Mutating a minibinder against a viral tail completion protein

The binder covered a mixed surface on the tail completion protein of an uncultured virus: an exposed phenylalanine beside a short acidic helix, a largely nonpolar loop, and the strands flanking that loop. The structures and binding effects described here were all computed, so they are informed guesses rather than measurements.

Target sequence: MAVSRRKQIAELVVAQLKLINGDESTFDASYTYNTNLFNNVFRGLKFLDEVNDFPAVYVAAGTETRTFNSNNLTTASLDITLRLYVYGQDNSQQLADETVQDVEHVIYHIGDSPDKGLLDITIDSISTDEGLAAPYGLAEIALIVNYRIEE

Starting binder, 83 residues: SRSVDELVRSETERRHLEELKRHYKRHRPIVAERVREYAARRGVEDPDEEELEELFYKKMLFFLTGESPFSEEAERLLRRLRR

Here is the predicted structure of the unmutated complex.
């Protein structure tokens, strides 16, 4: 088995977040996305003045810790940072909150797919700029992804 | 309270502060309005322009970096201004 799945997991998150398209969720038809990312989901983090398109989500895999729990079982706990950028002349805080909700919807449904080799995904924290960066809206979602490493 | 220039220690923090300074300059009317509203919710009714700008930097640097000194100094500024 592969030793590290950081790239695969980050790419999964990117691909799934691209489903945020302003339409009914393919995970749950009772949910309609509040916003459309227009496929503006990218690996890495960027400073605000480097962001060319709004809305956008940046996905970075960060620190990973590993725990040996038993013979031939190692679990990895991977931190993933999502940084969201929106633009709204008068409503950037509302748009940021709405985009956070859409991201939460997707993340919950990734976490419900254990056949993707994940033990779980949890949202560790959500923060926003509280409207201070108007006319932009910024949010950050910290994920913890637990996955199994076979030895 | 300590100024943001005294608090910034890393290249990443410095890069963020430079970006925030450009942002404030470019969008001053709306950003100042939002910071004033935030300050009012915290019991500060009439911060001057320098105080608004410092509060913006401290709050945004805390959001962007998670480093507690920025939050602590933002709270110290608010406490001083409430009197």
């Amino acid at each position: 088995m592969a030793v590290s799945r950081r790239k695969q997991i980050a790419e999964l998150v990117v691909a799934q977040l691209k489903l945020i398209n302003g339409d009914e969720s393919t995970f749950d038809a009772s949910y309609t996305y509040n916003t459309n990312l227009f496929n503006n989901v990218f690996r890495g983090l960027k400073f605000l003045d480097e962001v060319n398109d709004f809305p956008a989500v940046y996905v970075a895999a960060g620190t990973e810790t590993r725990t040996f729990n038993s013979n031939n079982l190692t679990t990895a706990s991977l931190d993933i940072t999502l940084r969201l950028y929106v633009y709204g002349q008068d409503n950037s805080q509302q748009l940021a909150d709405e985009t956070v909700q859409d991201v939460e919807h997707v993340i919950y449904h990734i976490g419900d797919s254990p056949d993707k080799g994940l033990l779980d995904i949890t949202i560790d924290s959500i923060s926003t700029d509280e409207g201070l960066a108007a006319p932009y809206g910024l949010a950050e979602i910290a994920l913890i992804v637990n996955y199994r490493i076979e030895e | 309270s300590r100024s943001v220039d005294e608090l910034v220690r890393s290249e990443t923090e410095r890069r963020h502060l430079e970006e925030l300074k450009r942002h404030y300059k470019r969008h001053r009317p709306i950003v100042a309005e939002r910071v004033r509203e935030y300050a009012a919710r915290r019991g500060v009714e009439d911060p001057d322009e320098e105080e608004l700008e410092e509060l913006f930097y401290k709050k945004m640097l805390f959001f962007l970096t998670g480093e507690s000194p920025f939050s602590e100094e933002a709270e110290r500024l608010l406490r001083r201004l409430r009197r």

Each mutant was compared with the template, meaning the best design up to that point. Mutations were always in the binder, whose first two helices formed the interface.

The first mutant changed Thr12, which only grazed the target's Phe47, to Glu. Predicted binding was lower. Glu12 found no stable partner, and its negative charge may have been unwelcome near the acidic helix.

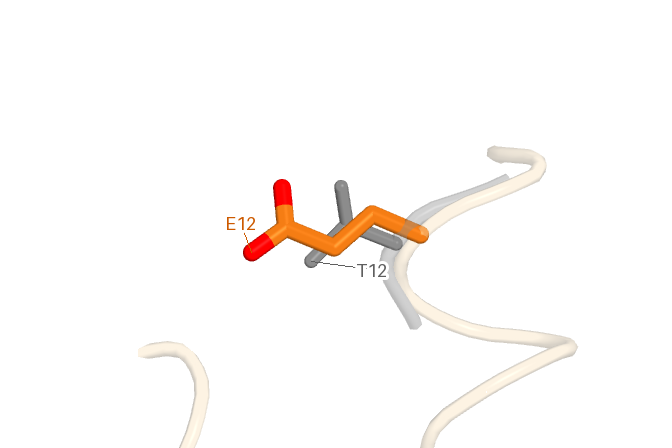
Thr12 to Glu, with the old side chain gray and the new one orange; target residues, blue in these close-ups, are too distant to appear here. Dashes in these pictures mark polar contacts in a single prediction; the discussion ignores those that don't recur across predictions.

Next came Lys59 to Asp with Phe63 to Leu, both in helix 2. Lys59 had rested on target Leu132, while Phe63 lay across target residues 127 to 129 and 138 to 140. The pair was predicted to hinder binding severely, and the binder could not be placed reliably. Both replacements were smaller, so lost packing was plausible, though neither could be blamed individually.

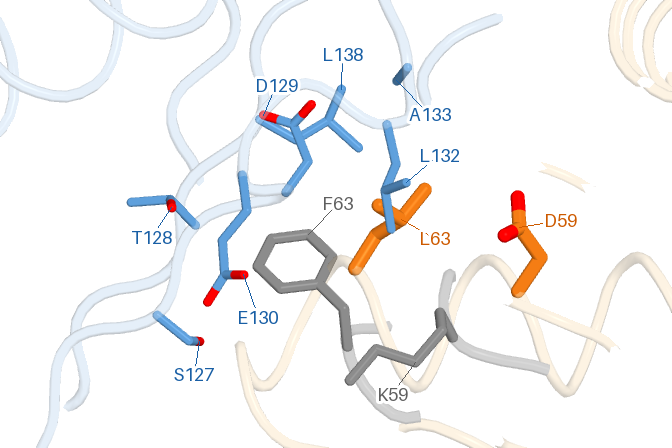
Lys59 to Asp and Phe63 to Leu, near target Asp129, Leu132 and Leu138.

His16 to Gln was combined with Arg22 to His. His16 had leaned on target Phe47, and Arg22 had formed a salt bridge with target Asp49. These mutations greatly weakened predicted binding, leaving no trustworthy arrangement of the complex. Losing a ring against Phe47 or a dependable positive charge beside Asp49 could have been responsible.

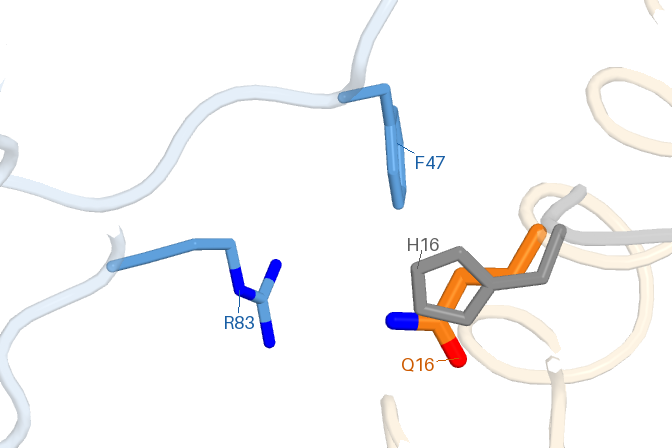
His16 to Gln, with target Phe47 and Arg83.

Another mutant paired Arg15 to Asn with Glu19 to Asp. Arg15 had touched target Phe47 and made salt bridges to Asp49 and Glu50. Glu19 had contacted target residues 47 to 49, hydrogen bonding to the backbone of Leu48 and Asp49 while holding its charge near the Asp49 carboxylate. Computed binding was far lower, and the binder's position became uncertain. Asn could not supply salt bridges, and Asp presumably kept the repulsion.

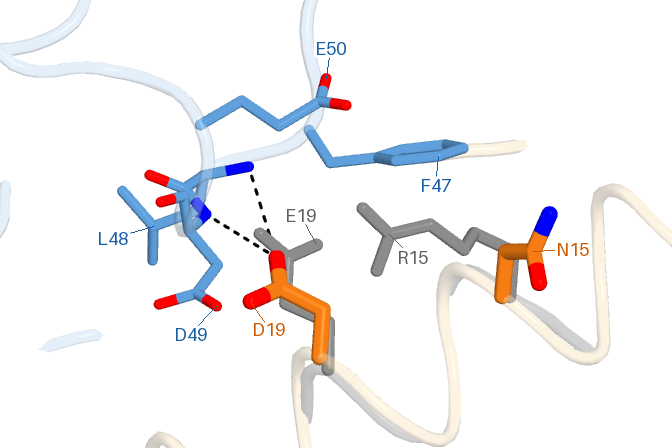
Arg15 to Asn and Glu19 to Asp, beside target Phe47, Leu48, Asp49 and Glu50.

Arg22 to Lys and Ile30 to Glu altered the salt bridge partner of target Asp49 and the residue covering target Ala134. Together they were expected to hinder binding badly. Neither new side chain held a lasting contact, and binder Glu19 lost its contact with Leu48 and its hydrogen bond to the Asp49 backbone. A carboxylate seemed a poor match for alanine, but this mutant could not separate the two effects.

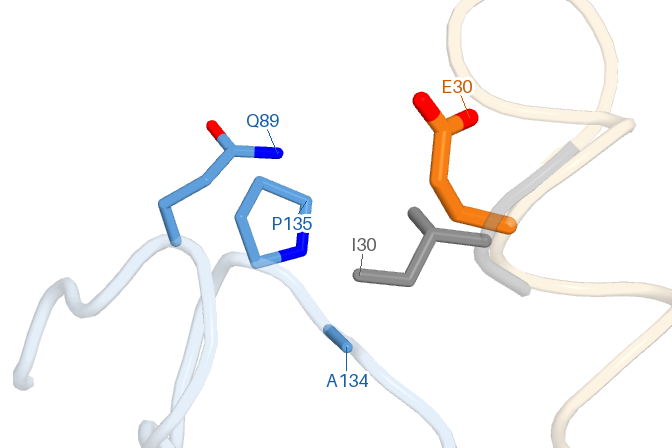
Ile30 to Glu, near target Gln89, Ala134 and Pro135.

Glu19 to Ser was tried with Arg26 to Lys. Glu19 had sat against the target's Phe47, Leu48 and Asp49, whereas Arg26 had no regular partner. The combination greatly strengthened predicted binding and became the template. Ser19 still touched Asp49 and hydrogen bonded to its backbone, and Lys26 stayed out of contact. Binder His23 now reached target Leu48, and binder Tyr38 reached Leu132. Relief of repulsion with Asp49 was a likely explanation, although neither mutation was tested alone.

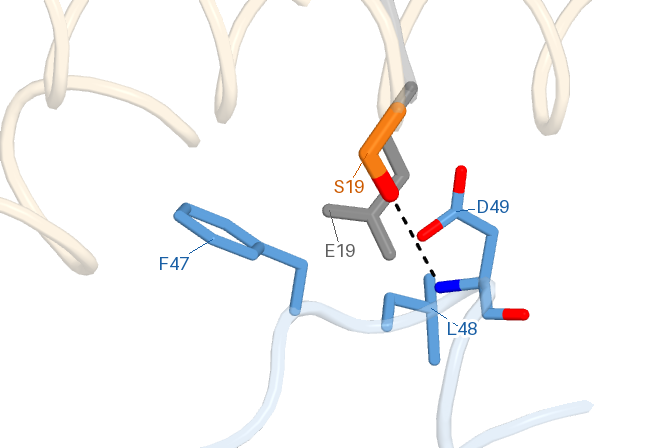
Glu19 to Ser, with target Phe47, Leu48 and Asp49.

Arg15 to Lys was then paired with Val35 to Ala. Arg15 had bridged target Asp49 and Glu50 while touching Phe47, and Val35 had just brushed target Leu132. Modelled binding was much lower. Lys15 kept Phe47 but lost both salt bridges, Ala35 remained marginal, and binder Ser19 gained a hydrogen bond to Asp49. Arginine's broad guanidinium group may have served two carboxylates better than a single amine could, though the alanine might also have contributed.

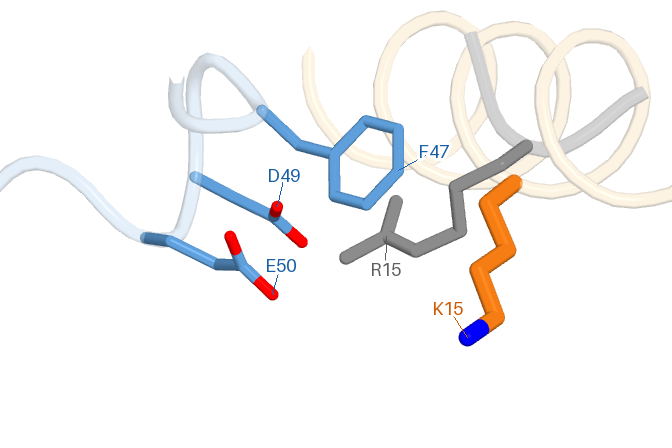
Arg15 to Lys, facing target Phe47, Asp49 and Glu50.

Ser19 to Arg came with Val35 to Leu. Ser19 had bonded to the backbone of target Asp49, and Val35 had hardly reached target Leu132. The prediction was that these hindered binding heavily. Leu35 did settle against Leu132, and Arg19 touched Phe47 and formed salt bridges with Asp49 and Glu50. However, binder Arg15 lost those same three partners, suggesting that the arginines competed for one site.

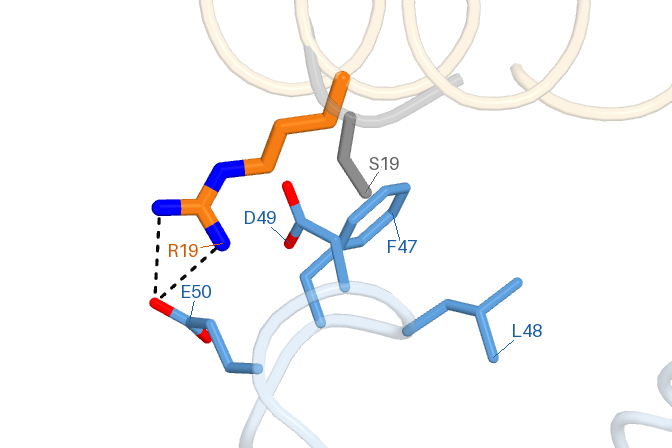
Ser19 to Arg, with target Phe47, Asp49 and Glu50.

Ile30, the cover over target Ala134, was changed to Glu on its own. This sharply weakened computed binding. Glu30 made no persistent contact. Binder His23 lost its hydrogen bond to the Ala134 backbone and Arg15 its salt bridge to Asp49, although Ser19 gained a hydrogen bond to Asp49. The isoleucine probably helped seat helix 1 on the nonpolar loop.

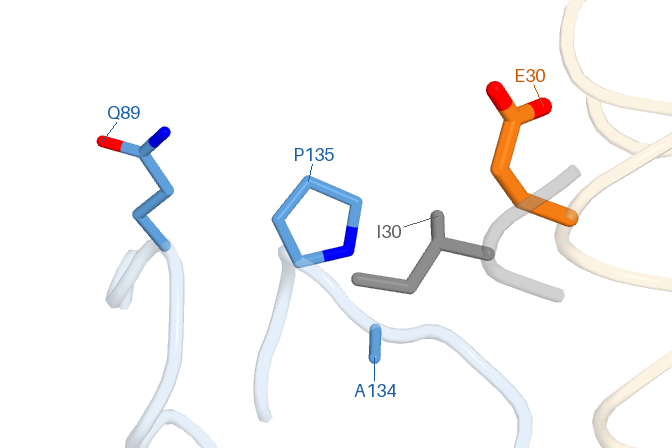
Ile30 to Glu, beside target Gln89, Ala134 and Pro135.

Arg34 to Lys was combined with Leu64 to Ala. Arg34 had lain against target Leu132, and the Leu64 backbone had hydrogen bonded to target Arg83. Expected binding was far lower. Lys34 kept Leu132, while Ala64 touched Glu140 instead of bonding to Arg83. New contacts appeared, including a salt bridge from binder Arg41 to target Glu130, but Arg15 lost its bridge to Asp49 and Phe63 let go of Leu138. Helix 2 may have sat less well, though the contacts gave no clear cause.

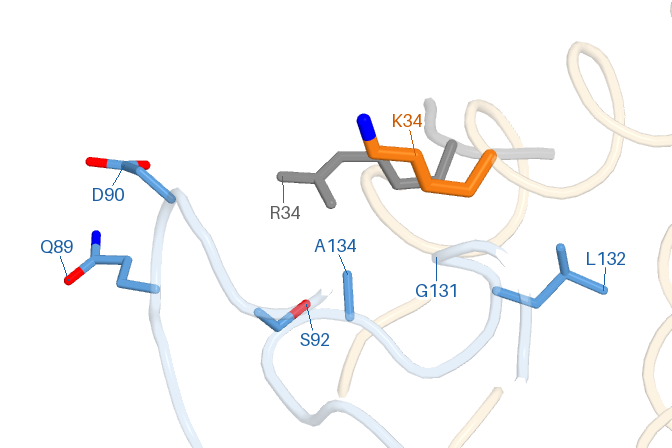
Arg34 to Lys, near target Gly131, Leu132 and Ala134.

Phe63, which spanned the target's strands from Ser127 to Glu140, was changed to Arg. This was predicted to hinder binding greatly. Arg63 only skimmed Ser127 and Glu140, and the binder shifted. It gained a few contacts elsewhere but lost the links from Arg15 to target Asp49, His23 to Ala134 and Leu64 to Arg83. Despite the nearby acids, this patch apparently preferred a flat nonpolar ring to a positive charge.

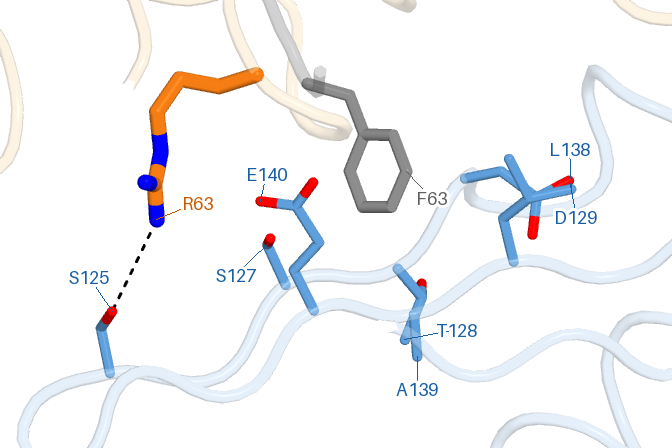
Phe63 to Arg, with target Ser127, Asp129, Leu138 and Glu140.

Arg34 to Glu and Phe56 to Tyr changed two residues that had pressed on target Leu132. They severely weakened predicted binding, and no dependable placement emerged. A charge reversal or an added hydroxyl could have disturbed the enclosure around that leucine, but their shares were unknown.

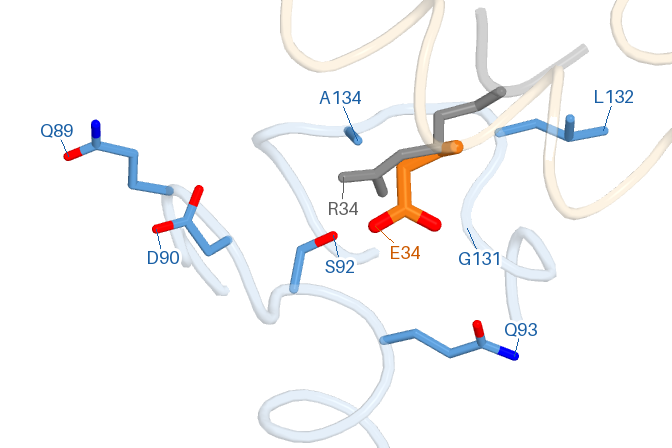
Arg34 to Glu, near target Asp90, Gly131 and Leu132.

Arg22, the salt bridge partner of target Asp49, was changed to Lys alone. Predicted binding was higher, and this became the template. Lys22 kept the salt bridge and also lay against Asp49, while binder Ser19 gained a hydrogen bond to the backbone of target Leu48. The slimmer side chain may have fitted more closely. This also pointed to Glu30 as the main problem in the earlier pairing, although that template had differed.

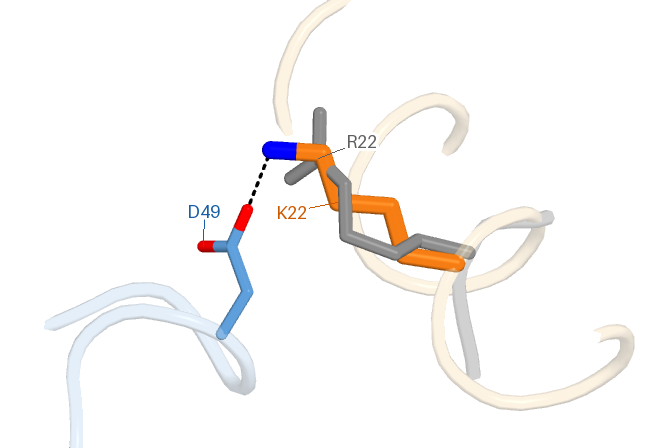
Arg22 to Lys, beside target Asp49.

Ile30 to Glu was then combined with Val35 to Ala, replacing a contact with target Ala134 and a faint one with Leu132. In the prediction, this hindered binding considerably. Glu30 again had no partner, Ala35 stayed peripheral, and binder His23 again lost the Ala134 backbone. A new salt bridge from binder Lys59 to target Glu130 evidently did not compensate.

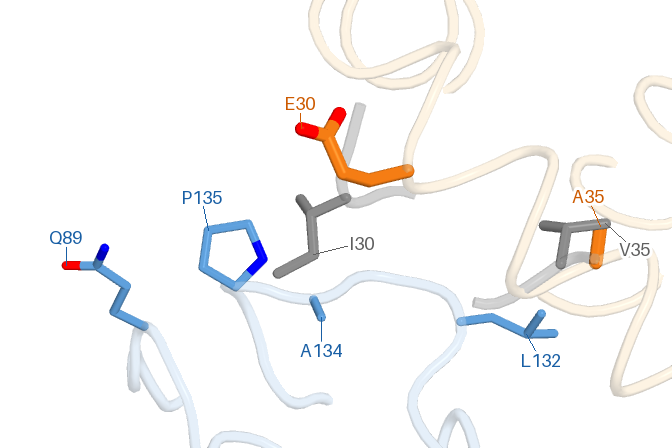
Ile30 to Glu and Val35 to Ala, with target Leu132, Ala134 and Pro135.

Phe63 to Tyr added a hydroxyl to the ring lying across the target's strands. It greatly weakened modelled binding. Tyr63 retained only Thr128 and Asp129, and binder Leu64 lost its hydrogen bond to target Arg83. The site seemed unable to accommodate the extra polar group.

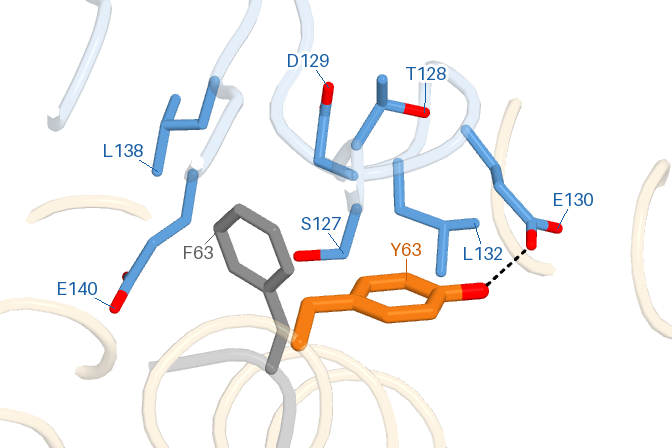
Phe63 to Tyr, near target Thr128, Asp129, Leu138 and Glu140.

Lys59, which rested on target Leu132, was changed to Arg. Predicted binding was about steady, so the template was kept. Arg59 preserved that contact and added a salt bridge to target Glu130, perhaps too exposed to water to contribute much.

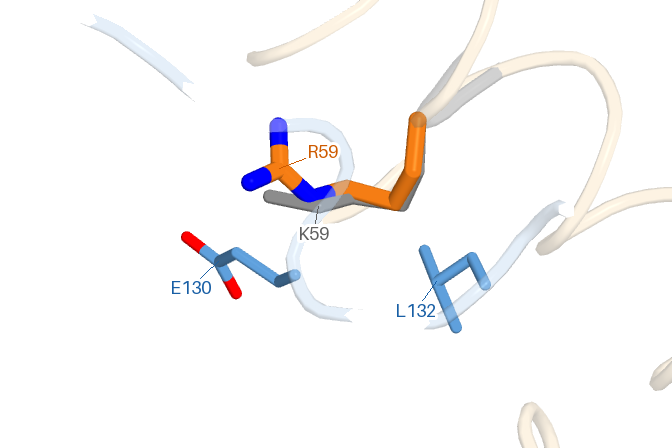
Lys59 to Arg, with target Glu130 and Leu132.

The best design overall carried Glu19 to Ser, Arg22 to Lys and Arg26 to Lys. Its interface was modelled with confidence, and its predicted binding was far better than the starting binder's.

Final sequence: SRSVDELVRSETERRHLESLKKHYKKHRPIVAERVREYAARRGVEDPDEEELEELFYKKMLFFLTGESPFSEEAERLLRRLRR

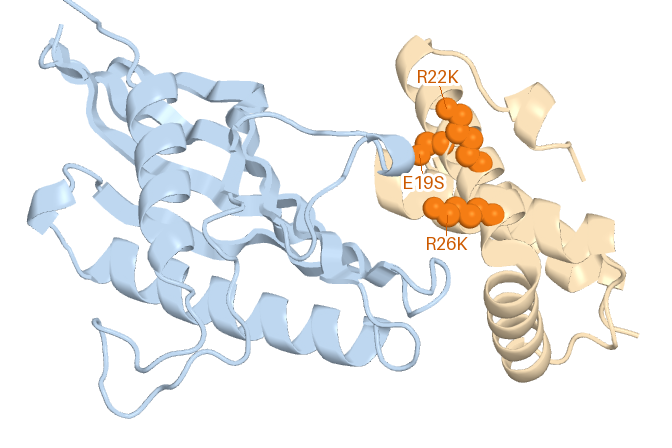
The whole final complex, with the target pale blue, the binder pale orange and the changed side chains as orange spheres.

At the target's acidic helix, the predictions favored Arg15 bridging Asp49 and Glu50, Lys22 against Asp49, and a small neutral Ser19 bonding to the backbone, with Thr12 and His16 against Phe47. Along the target's nonpolar loop, they favored His23 bonding to the backbone, hydrophobic Ile30 over Ala134, and Arg34, Tyr38, Phe56 and a long basic residue at 59 around Leu132. On the strands, they favored phenylalanine at binder position 63, where even tyrosine fared poorly. The things to avoid were acids at binder positions 12, 30 and probably 19, polar groups at 63, and new salt bridges gained at the expense of existing contacts.